The target is a probable CcdB protein from Betaproteobacteria, possibly the toxin of an addiction system, and the sequence used may be just one domain of it. The site spanned several strands, neighbouring loops and the C-terminal helical region.

Target: MCTLSIPRPGEVVKAWMPETEEVCSPGRKFRPVFVVATDDRNGRTEVLCVYGTSQHIDRIGRGEFVVSCSDLPLEKPTKFSFRKMFWLPLDKTYFTDYEQQVSFGNLPVKYRRMLAFAAKEAGLG

Starting nanobody: EVQLVESGGGLVQPGGSLRLSCTTSTSLSSFLITGWYRQAPGKQRELVASIAFNGKKNYADSMKGRFTISRDNARNTVFLEMNNLTTEDTAVYYCNALIFLSPGNTEKYWGQGTQVTVSS

Modelled complex:
């Protein structure tokens, strides 16, 4: 009955994403993440998430892209980095705040070239 | 089209070792996660080990310490080193990969499998 909705590739959702993959626990902030893929690994669904931050959005490095809050209902313009990308378990500790999932929807089609370029800069595709 | 070709299976005595290889037709840079699964007769397919694009490894509890997953990007190959084998390890072993094609577009591929038989 209370199963978590599985995020879809191309969606921006919120997660307790840690600053580094070496941390084996949820991060300190419930933050926007961009979903690249999902995979069912031995009965446990995991979600490949790209780290999002509202800091330093005017400095776009390799593998980074910025999403305007006019294009998704984000609180602030958010920078995502394909160079900071981790598999997270799809469970309540990572993907809910007060047992509620948050989705901002799918990135608009106009971002496709920007996404492909950023991914390629990070060594994907 | 991505092709996964497994090799290195065969017959081995208990306590023996084997190295399985999964060679791909394309660069491993687009491989989000690659793994080895196995299926014994009458059992469900189970994850043995996986390696993510960033090198992070994961092992099923029963294989921890005996099996090692690794990859060689220059040879487009993912390996499974299996040590101290028992008859319980007899199964068909499958290579599997989730591949990034473009944002929002990923594909999962399976190899044909390679038989591992542990018998005296």
């Amino acid at each position: 009955m209370c199963t978590l909705s599985i995020p879809r590739p191309g969606e921006v959702v919120k997660a307790w994403m840690p600053e580094t993959e070496e941390v084996c626990s949820p991060g300190r902030k419930f933050r926007p993440v961009f979903v690249v893929a999902t995979d069912d690994r031995n009965g446990r669904t995991e979600v490949l998430c790209v780290y999002g931050t509202s800091q330093h959005i005017d400095r776009i490095g390799r593998g980074e892209f910025v999403v305007s809050c006019s294009d998704l209902p984000l609180e602030k313009p958010t920078k995502f980095s394909f160079r900071k990308m981790f598999w997270l378990p799809l469970d309540k500790t990572y993907f809910t705040d007060y047992e509620q999932q948050v989705s901002f929807g799918n990135l608009p089609v106009k971002y496709r070239r920007m996404l492909a370029f950023a991914a390629k800069e990070a060594g994907l595709g | 089209e991505v092709q996964l070709v497994e090799s290195g299976g065969g017959l081995v005595q208990p306590g023996g070792s084997l190295r399985l290889s999964c060679t791909t037709s394309t660069s491993l840079s687009s491989f989000l996660i690659t793994g080895w699964y196995r299926q014994a007769p009458g059992k469900q397919r189970e994850l043995v080990a996986s390696i993510a694009f960033n090198g992070k490894k994961n092992y099923a509890d029963s294989m921890k310490g005996r099996f090692t997953i690794s990859r060689d990007n220059a040879r487009n190959t993912v390996f499974l080193e299996m040590n101290n084998l028992t008859t319980e390890d007899t199964a068909v072993y499958y290579c599997n990969a989730l591949i990034f094609l473009s944002p929002g577009n990923t594909e999962k591929y399976w190899g044909q499998g390679t038989q591992v038989t542990v018998s005296s």

Structures and outcomes alike were computed, and nobody measured binding. Numbering runs sequentially along each chain, without an antibody scheme. Every swap was made in the nanobody, on the current lead.

Round 1 was A52L in CDR2, where alanine only grazed target Trp87. The variant was a far poorer predicted binder, and no reliable pose emerged. Leucine may not have fitted with its neighbours as they stood.

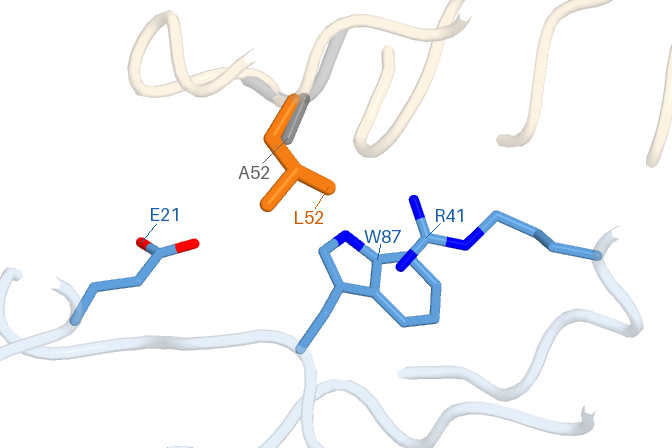
A52L overlaid on the earlier pose, with the old side chain gray, the new one orange and target Glu21, Arg41 and Trp87 blue. Here and below, any dashes link polar atoms that lie close in one sampled model; the text counts only contacts that most of the models share.

Round 2, I33N, replaced a CDR1 isoleucine resting on target Arg41 and Trp87. This gave a better predicted binder, which became the current lead. Asparagine kept that packing and added hydrogen bonds to Asp39 and Arg41, so an amide probably suited this charged edge.

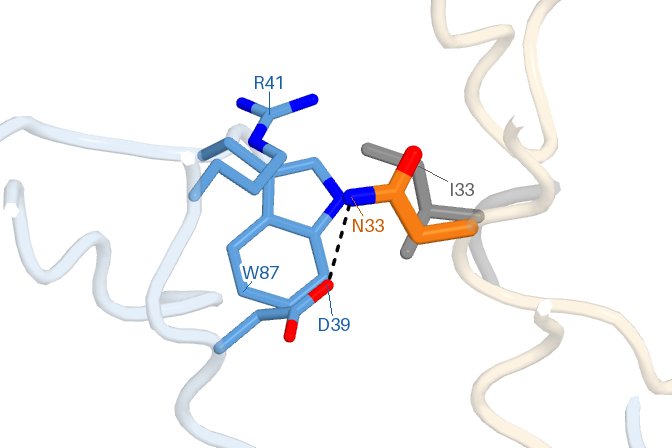
I33N with target Asp39, Arg41 and Trp87.

Round 3 tried K56I in CDR2. The lysine had initially formed a salt bridge with target Glu21 but had no stable partner in the current lead. Predicted binding became much poorer. Isoleucine lay against Glu21 and Phe86, but binder Asn54 lost its hydrogen bond to Glu21 and binder Leu47 left target Asn42, which perhaps outweighed the gain.

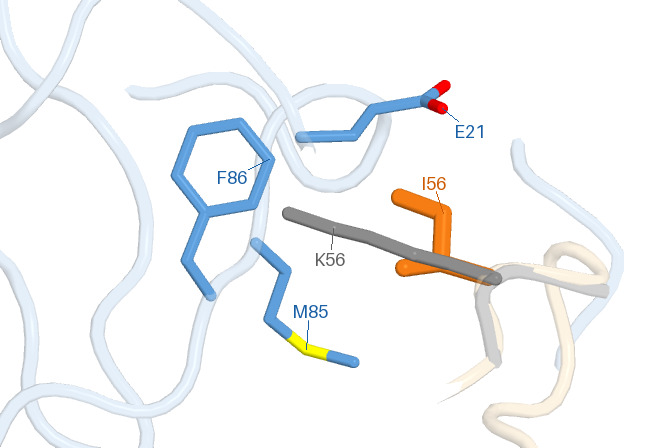
K56I with target Glu21, Met85 and Phe86, the old binder overlaid on the new pose.

Round 4 paired F100V and P103V in CDR3. Phenylalanine had covered target Val36, Ala119, Leu124 and Gly125, and proline had touched Leu115 and Ala116. A far poorer predicted binder resulted. Val103 met Phe34 and Leu115, while Val100 held no lasting contact. An emptied hydrophobic patch was the likely cost, though neither swap was tested alone.

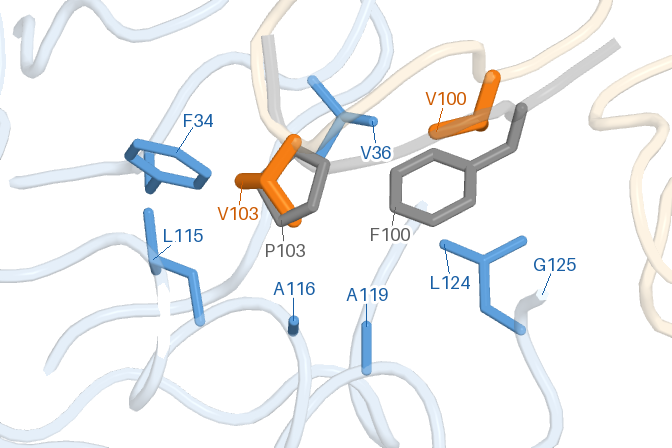
F100V and P103V with target Phe34, Val36, Leu115, Ala119 and Leu124.

In round 5, A52V changed the alanine beside target Trp87. The design was a much poorer predicted binder. Valine reached Met85, but the pose shifted and binder Asn33 lost its hydrogen bond to Asp39 and its packing on Arg41. Extra bulk here, on its own, seemed to unsettle the fit.

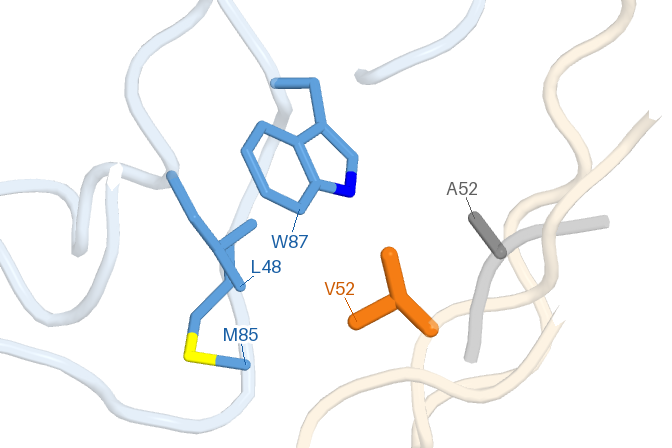
A52V with target Leu48, Met85 and Trp87.

Round 6 made L32I at a CDR1 leucine that sat on target Leu48. The model rated it a far poorer binder. Isoleucine kept Leu48 and added Leu124, yet binder Asn33 again gave up those Asp39 and Arg41 contacts. Branching close to the backbone may have repositioned the loop.

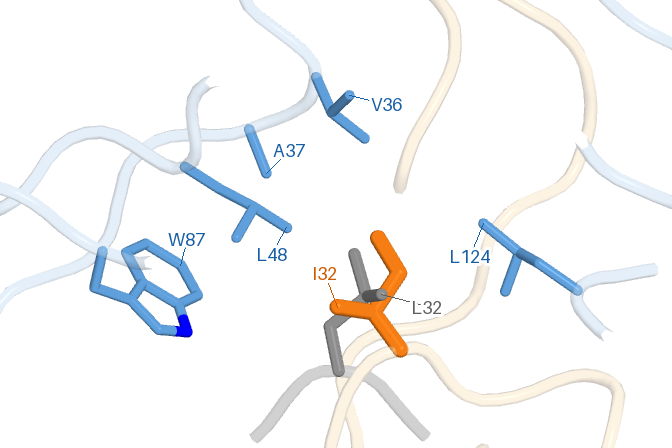
L32I with target Val36, Leu48, Trp87 and Leu124.

Round 7 was L98M, at a CDR3 leucine lying against target Asp39 and Trp87. It made a much poorer predicted binder. Methionine touched the same residues, so the contacts left the drop unexplained.

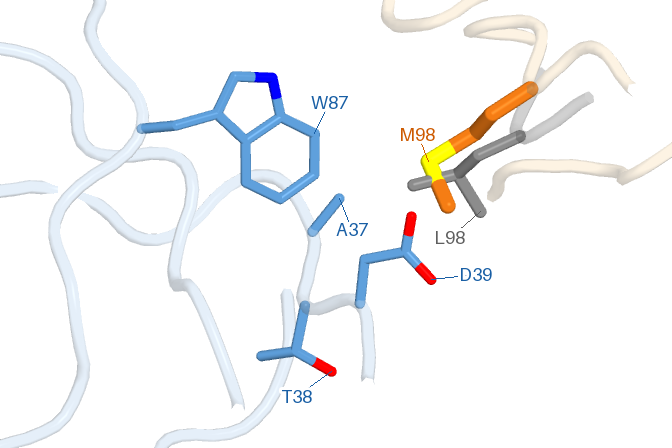
L98M with target Asp39 and Trp87.

Round 8 introduced N58E in CDR2, where asparagine brushed target Arg41. Predicted binding was essentially unchanged, and the swap was not kept. Glutamate formed a salt bridge with Arg41 but came near target Glu46, so attraction and repulsion may have cancelled.

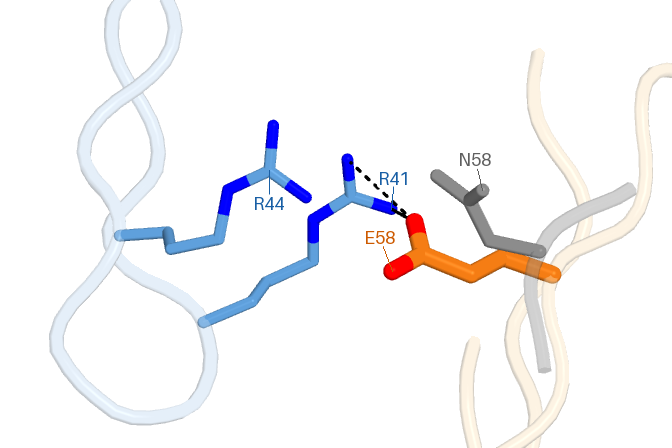
N58E with target Arg41 and Arg44.

Round 9 combined A52L, K56I, F100W and P103L. Binder Ala52 had skimmed target Trp87, Lys56 had lacked a steady partner, Phe100 had covered the Val36 and Leu124 patch, and Pro103 had touched Leu115 and Ala116. The combination was a better predicted binder and became the current lead.

In a shifted pose, Leu52 packed against Leu48 and Trp87, Ile56 against Glu21 and Phe86, and Trp100 against Val36 and Leu124. Leu103 spread across Pro9, Gly10, Phe34, Arg112 and Leu115. Binder Ser29 gained a backbone hydrogen bond with Gly125, while Asn33 let go of Asp39 and Arg41. A52L and K56I had each hurt alone, so the larger hydrophobic side chains probably depended on one another in this pose.

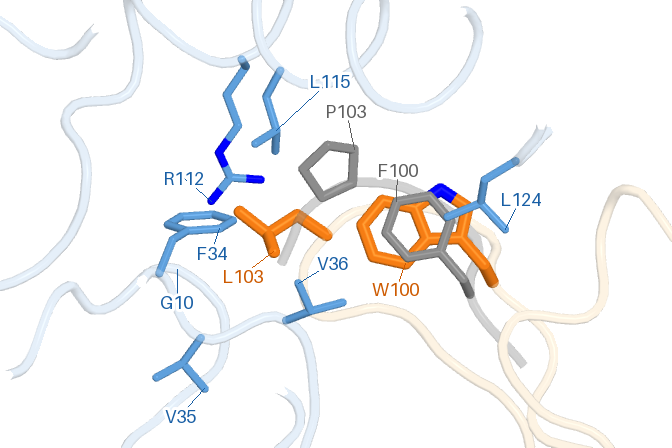
F100W and P103L with target Phe34, Val36, Arg112, Leu115 and Leu124.

Round 10 brought S29T, S30G, L52K and N58G. Binder Ser29 had bonded to target Gly125 and Leu52 had rested on Leu48 and Trp87, while Ser30 and Asn58 had only grazed Leu124 and Arg41, respectively. This was a poorer predicted binder. The pose moved, and Lys52 formed a salt bridge with Glu46 and kept Trp87 but left Leu48. Thr29 lacked the backbone bond and the glycines offered little, so the losses plausibly exceeded the gains.

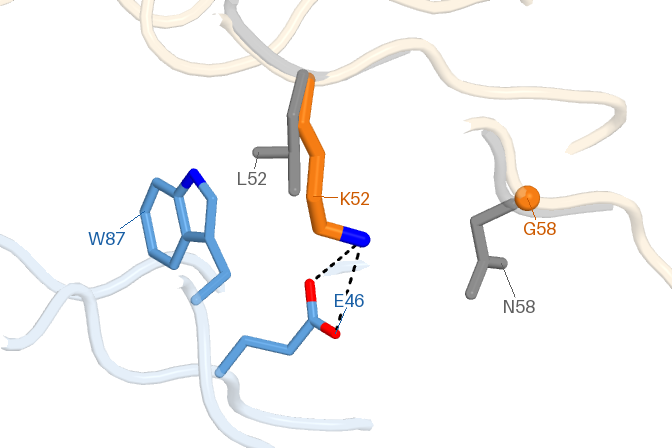
L52K and N58G with target Glu46 and Trp87, the old binder overlaid on the new pose.

Round 11, N54A, removed a CDR2 amide that hydrogen-bonded to the backbone of target Phe82. The outcome was a far poorer predicted binder. It docked differently, leaving Ala54 loosely near Pro9, Gly10 and Arg112, which suggested that the bond had helped orient the nanobody.

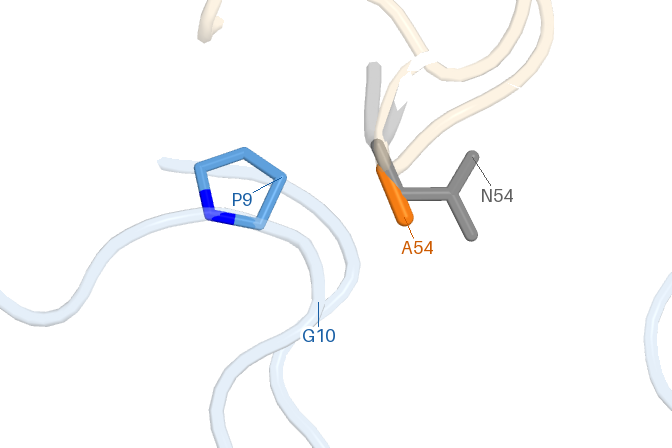
N54A with target Pro9 and Gly10, the old binder overlaid on the new pose.

Round 12 grouped N33V, W100L, L103M and G104D. Binder Asn33 had hydrogen-bonded to target Trp87, Trp100 had covered Val36 and Leu124, Leu103 had stretched from Pro9 to Leu115, and Gly104 had skimmed Pro9. Predicted binding was much poorer. Leu100 kept the same partners, Met103 bonded to the Gly10 backbone and reached Leu107 and Val109, and Asp104 hardly engaged. Val33 lost the hydrogen bond, and binder Leu52 and Leu98 both left Trp87. That loosening was a plausible cause, though no swap could be singled out.

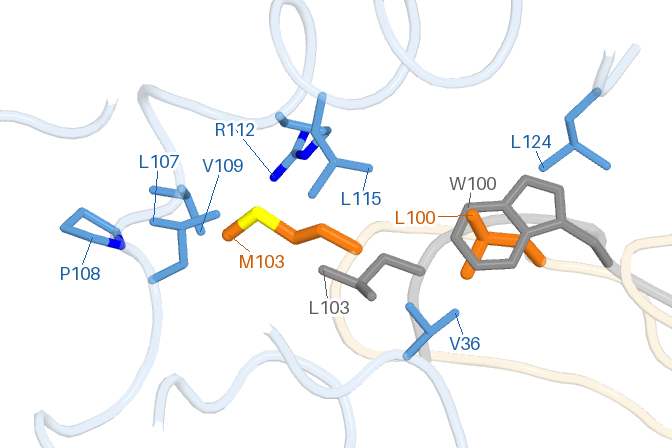
W100L and L103M with target Val36, Leu107, Val109, Leu115 and Leu124.

Round 13 joined F31L in CDR1 with G104D in CDR3, at residues that only brushed target Leu124 and Pro9, respectively. The pair produced a better predicted binder, the new current lead. Both new side chains stayed peripheral. Elsewhere, binder Tyr37 gained a hydrogen bond to Asp39, Leu47 moved from Asn42 to Arg41, Leu32 traded Leu124 for Met85, and Ile56 left Phe86. Any benefit was probably indirect.

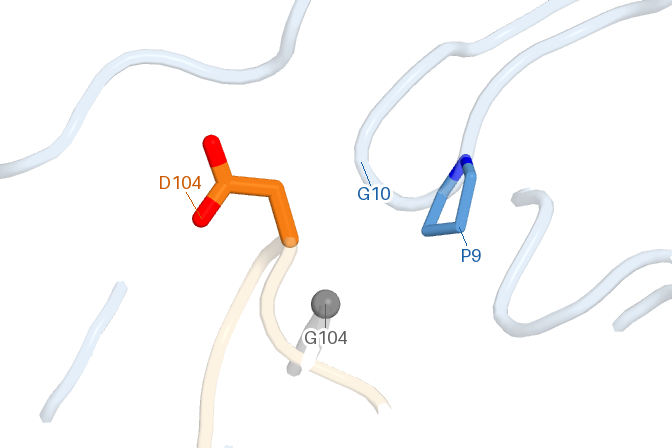
G104D with target Pro9 and Gly10.

Round 14 tested S30K and L32P in CDR1, where serine touched target Gly125 and leucine lay on Leu48 and Met85. A poorer predicted binder came out. Lysine kept Gly125, but proline touched Leu124 in place of leucine's partners. Lost packing or a constrained backbone could have been responsible.

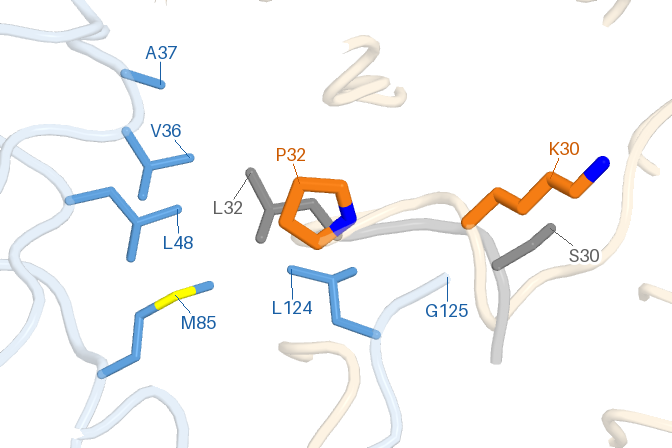
S30K and L32P with target Leu48, Met85, Leu124 and Gly125.

Round 15 made S29L and F53L. Binder Ser29 had shared a backbone hydrogen bond with target Gly125, and Phe53 had nestled among Met85, Ala122, Gly123 and Leu124. The variant was a far poorer predicted binder and could not be placed with confidence. Losing the ring or crowding the target's C-terminal end might each have contributed.

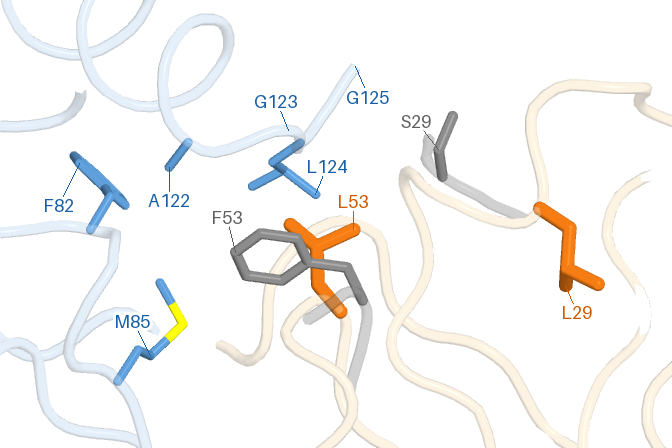
S29L and F53L overlaid on the earlier pose, with target Met85, Ala122, Leu124 and Gly125.

Round 16 applied S50W, F53H, N54V and W100I. Binder Ser50 had hydrogen-bonded to target Arg41 and Asn54 to the Met85 backbone. Phe53 had packed between Met85 and Leu124, and Trp100 against Val36, Phe82, Leu115, Ala116, Ala119 and Leu124. The design was a much poorer predicted binder, with no dependable pose. Changing these polar and aromatic anchors together was probably too disruptive.

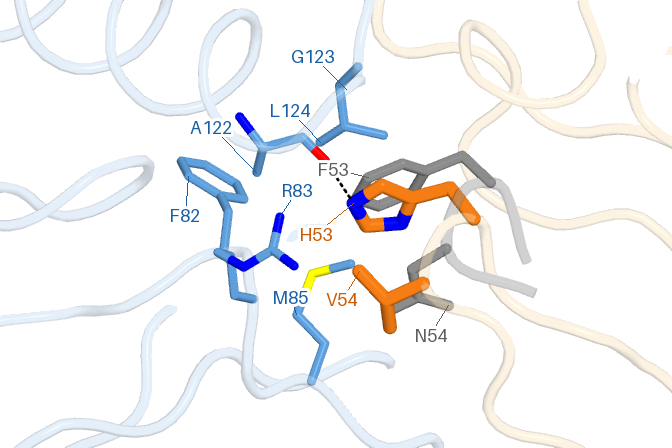
F53H and N54V with target Phe82, Met85, Ala122 and Leu124.

The best design overall came from round 13, carrying F31L, I33N, A52L, K56I, F100W, P103L and G104D. It was a far better predicted binder than the start, with a confidently modelled interface.

Final nanobody: EVQLVESGGGLVQPGGSLRLSCTTSTSLSSLLNTGWYRQAPGKQRELVASILFNGIKNYADSMKGRFTISRDNARNTVFLEMNNLTTEDTAVYYCNALIWLSLDNTEKYWGQGTQVTVSS

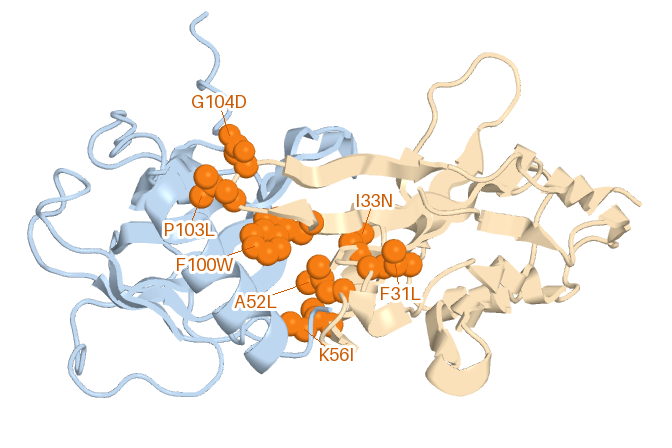
The final complex, with the target pale blue, the binder pale orange and side chains that differ from the start as orange spheres.

For this target, the predictions favored hydrophobic packing edged with hydrogen bonds. A large aromatic at binder position 100 covered the patch between target Val36 and the C-terminal helix, with Phe53 beside Met85 and Leu124, and Leu103 on Leu107 and Val109. Leucines at 32, 52 and 98 covered target Leu48 and Trp87, although Leu52, like Ile56, was favored only alongside other swaps.

Among polar binder residues, the predictions favored Asn33 against target Trp87 and Asn54 against the target backbone. Tyr37, Ser50 and Lys108 met the charged Asp39 and Arg41 edge, and the Ser29 backbone held Gly125. They argued against enlarging position 52 alone, replacing Leu32 or Leu98 even conservatively, and removing the amide at 54. Smaller side chains at 53 or 100 also fared badly, though they were only tested with other swaps.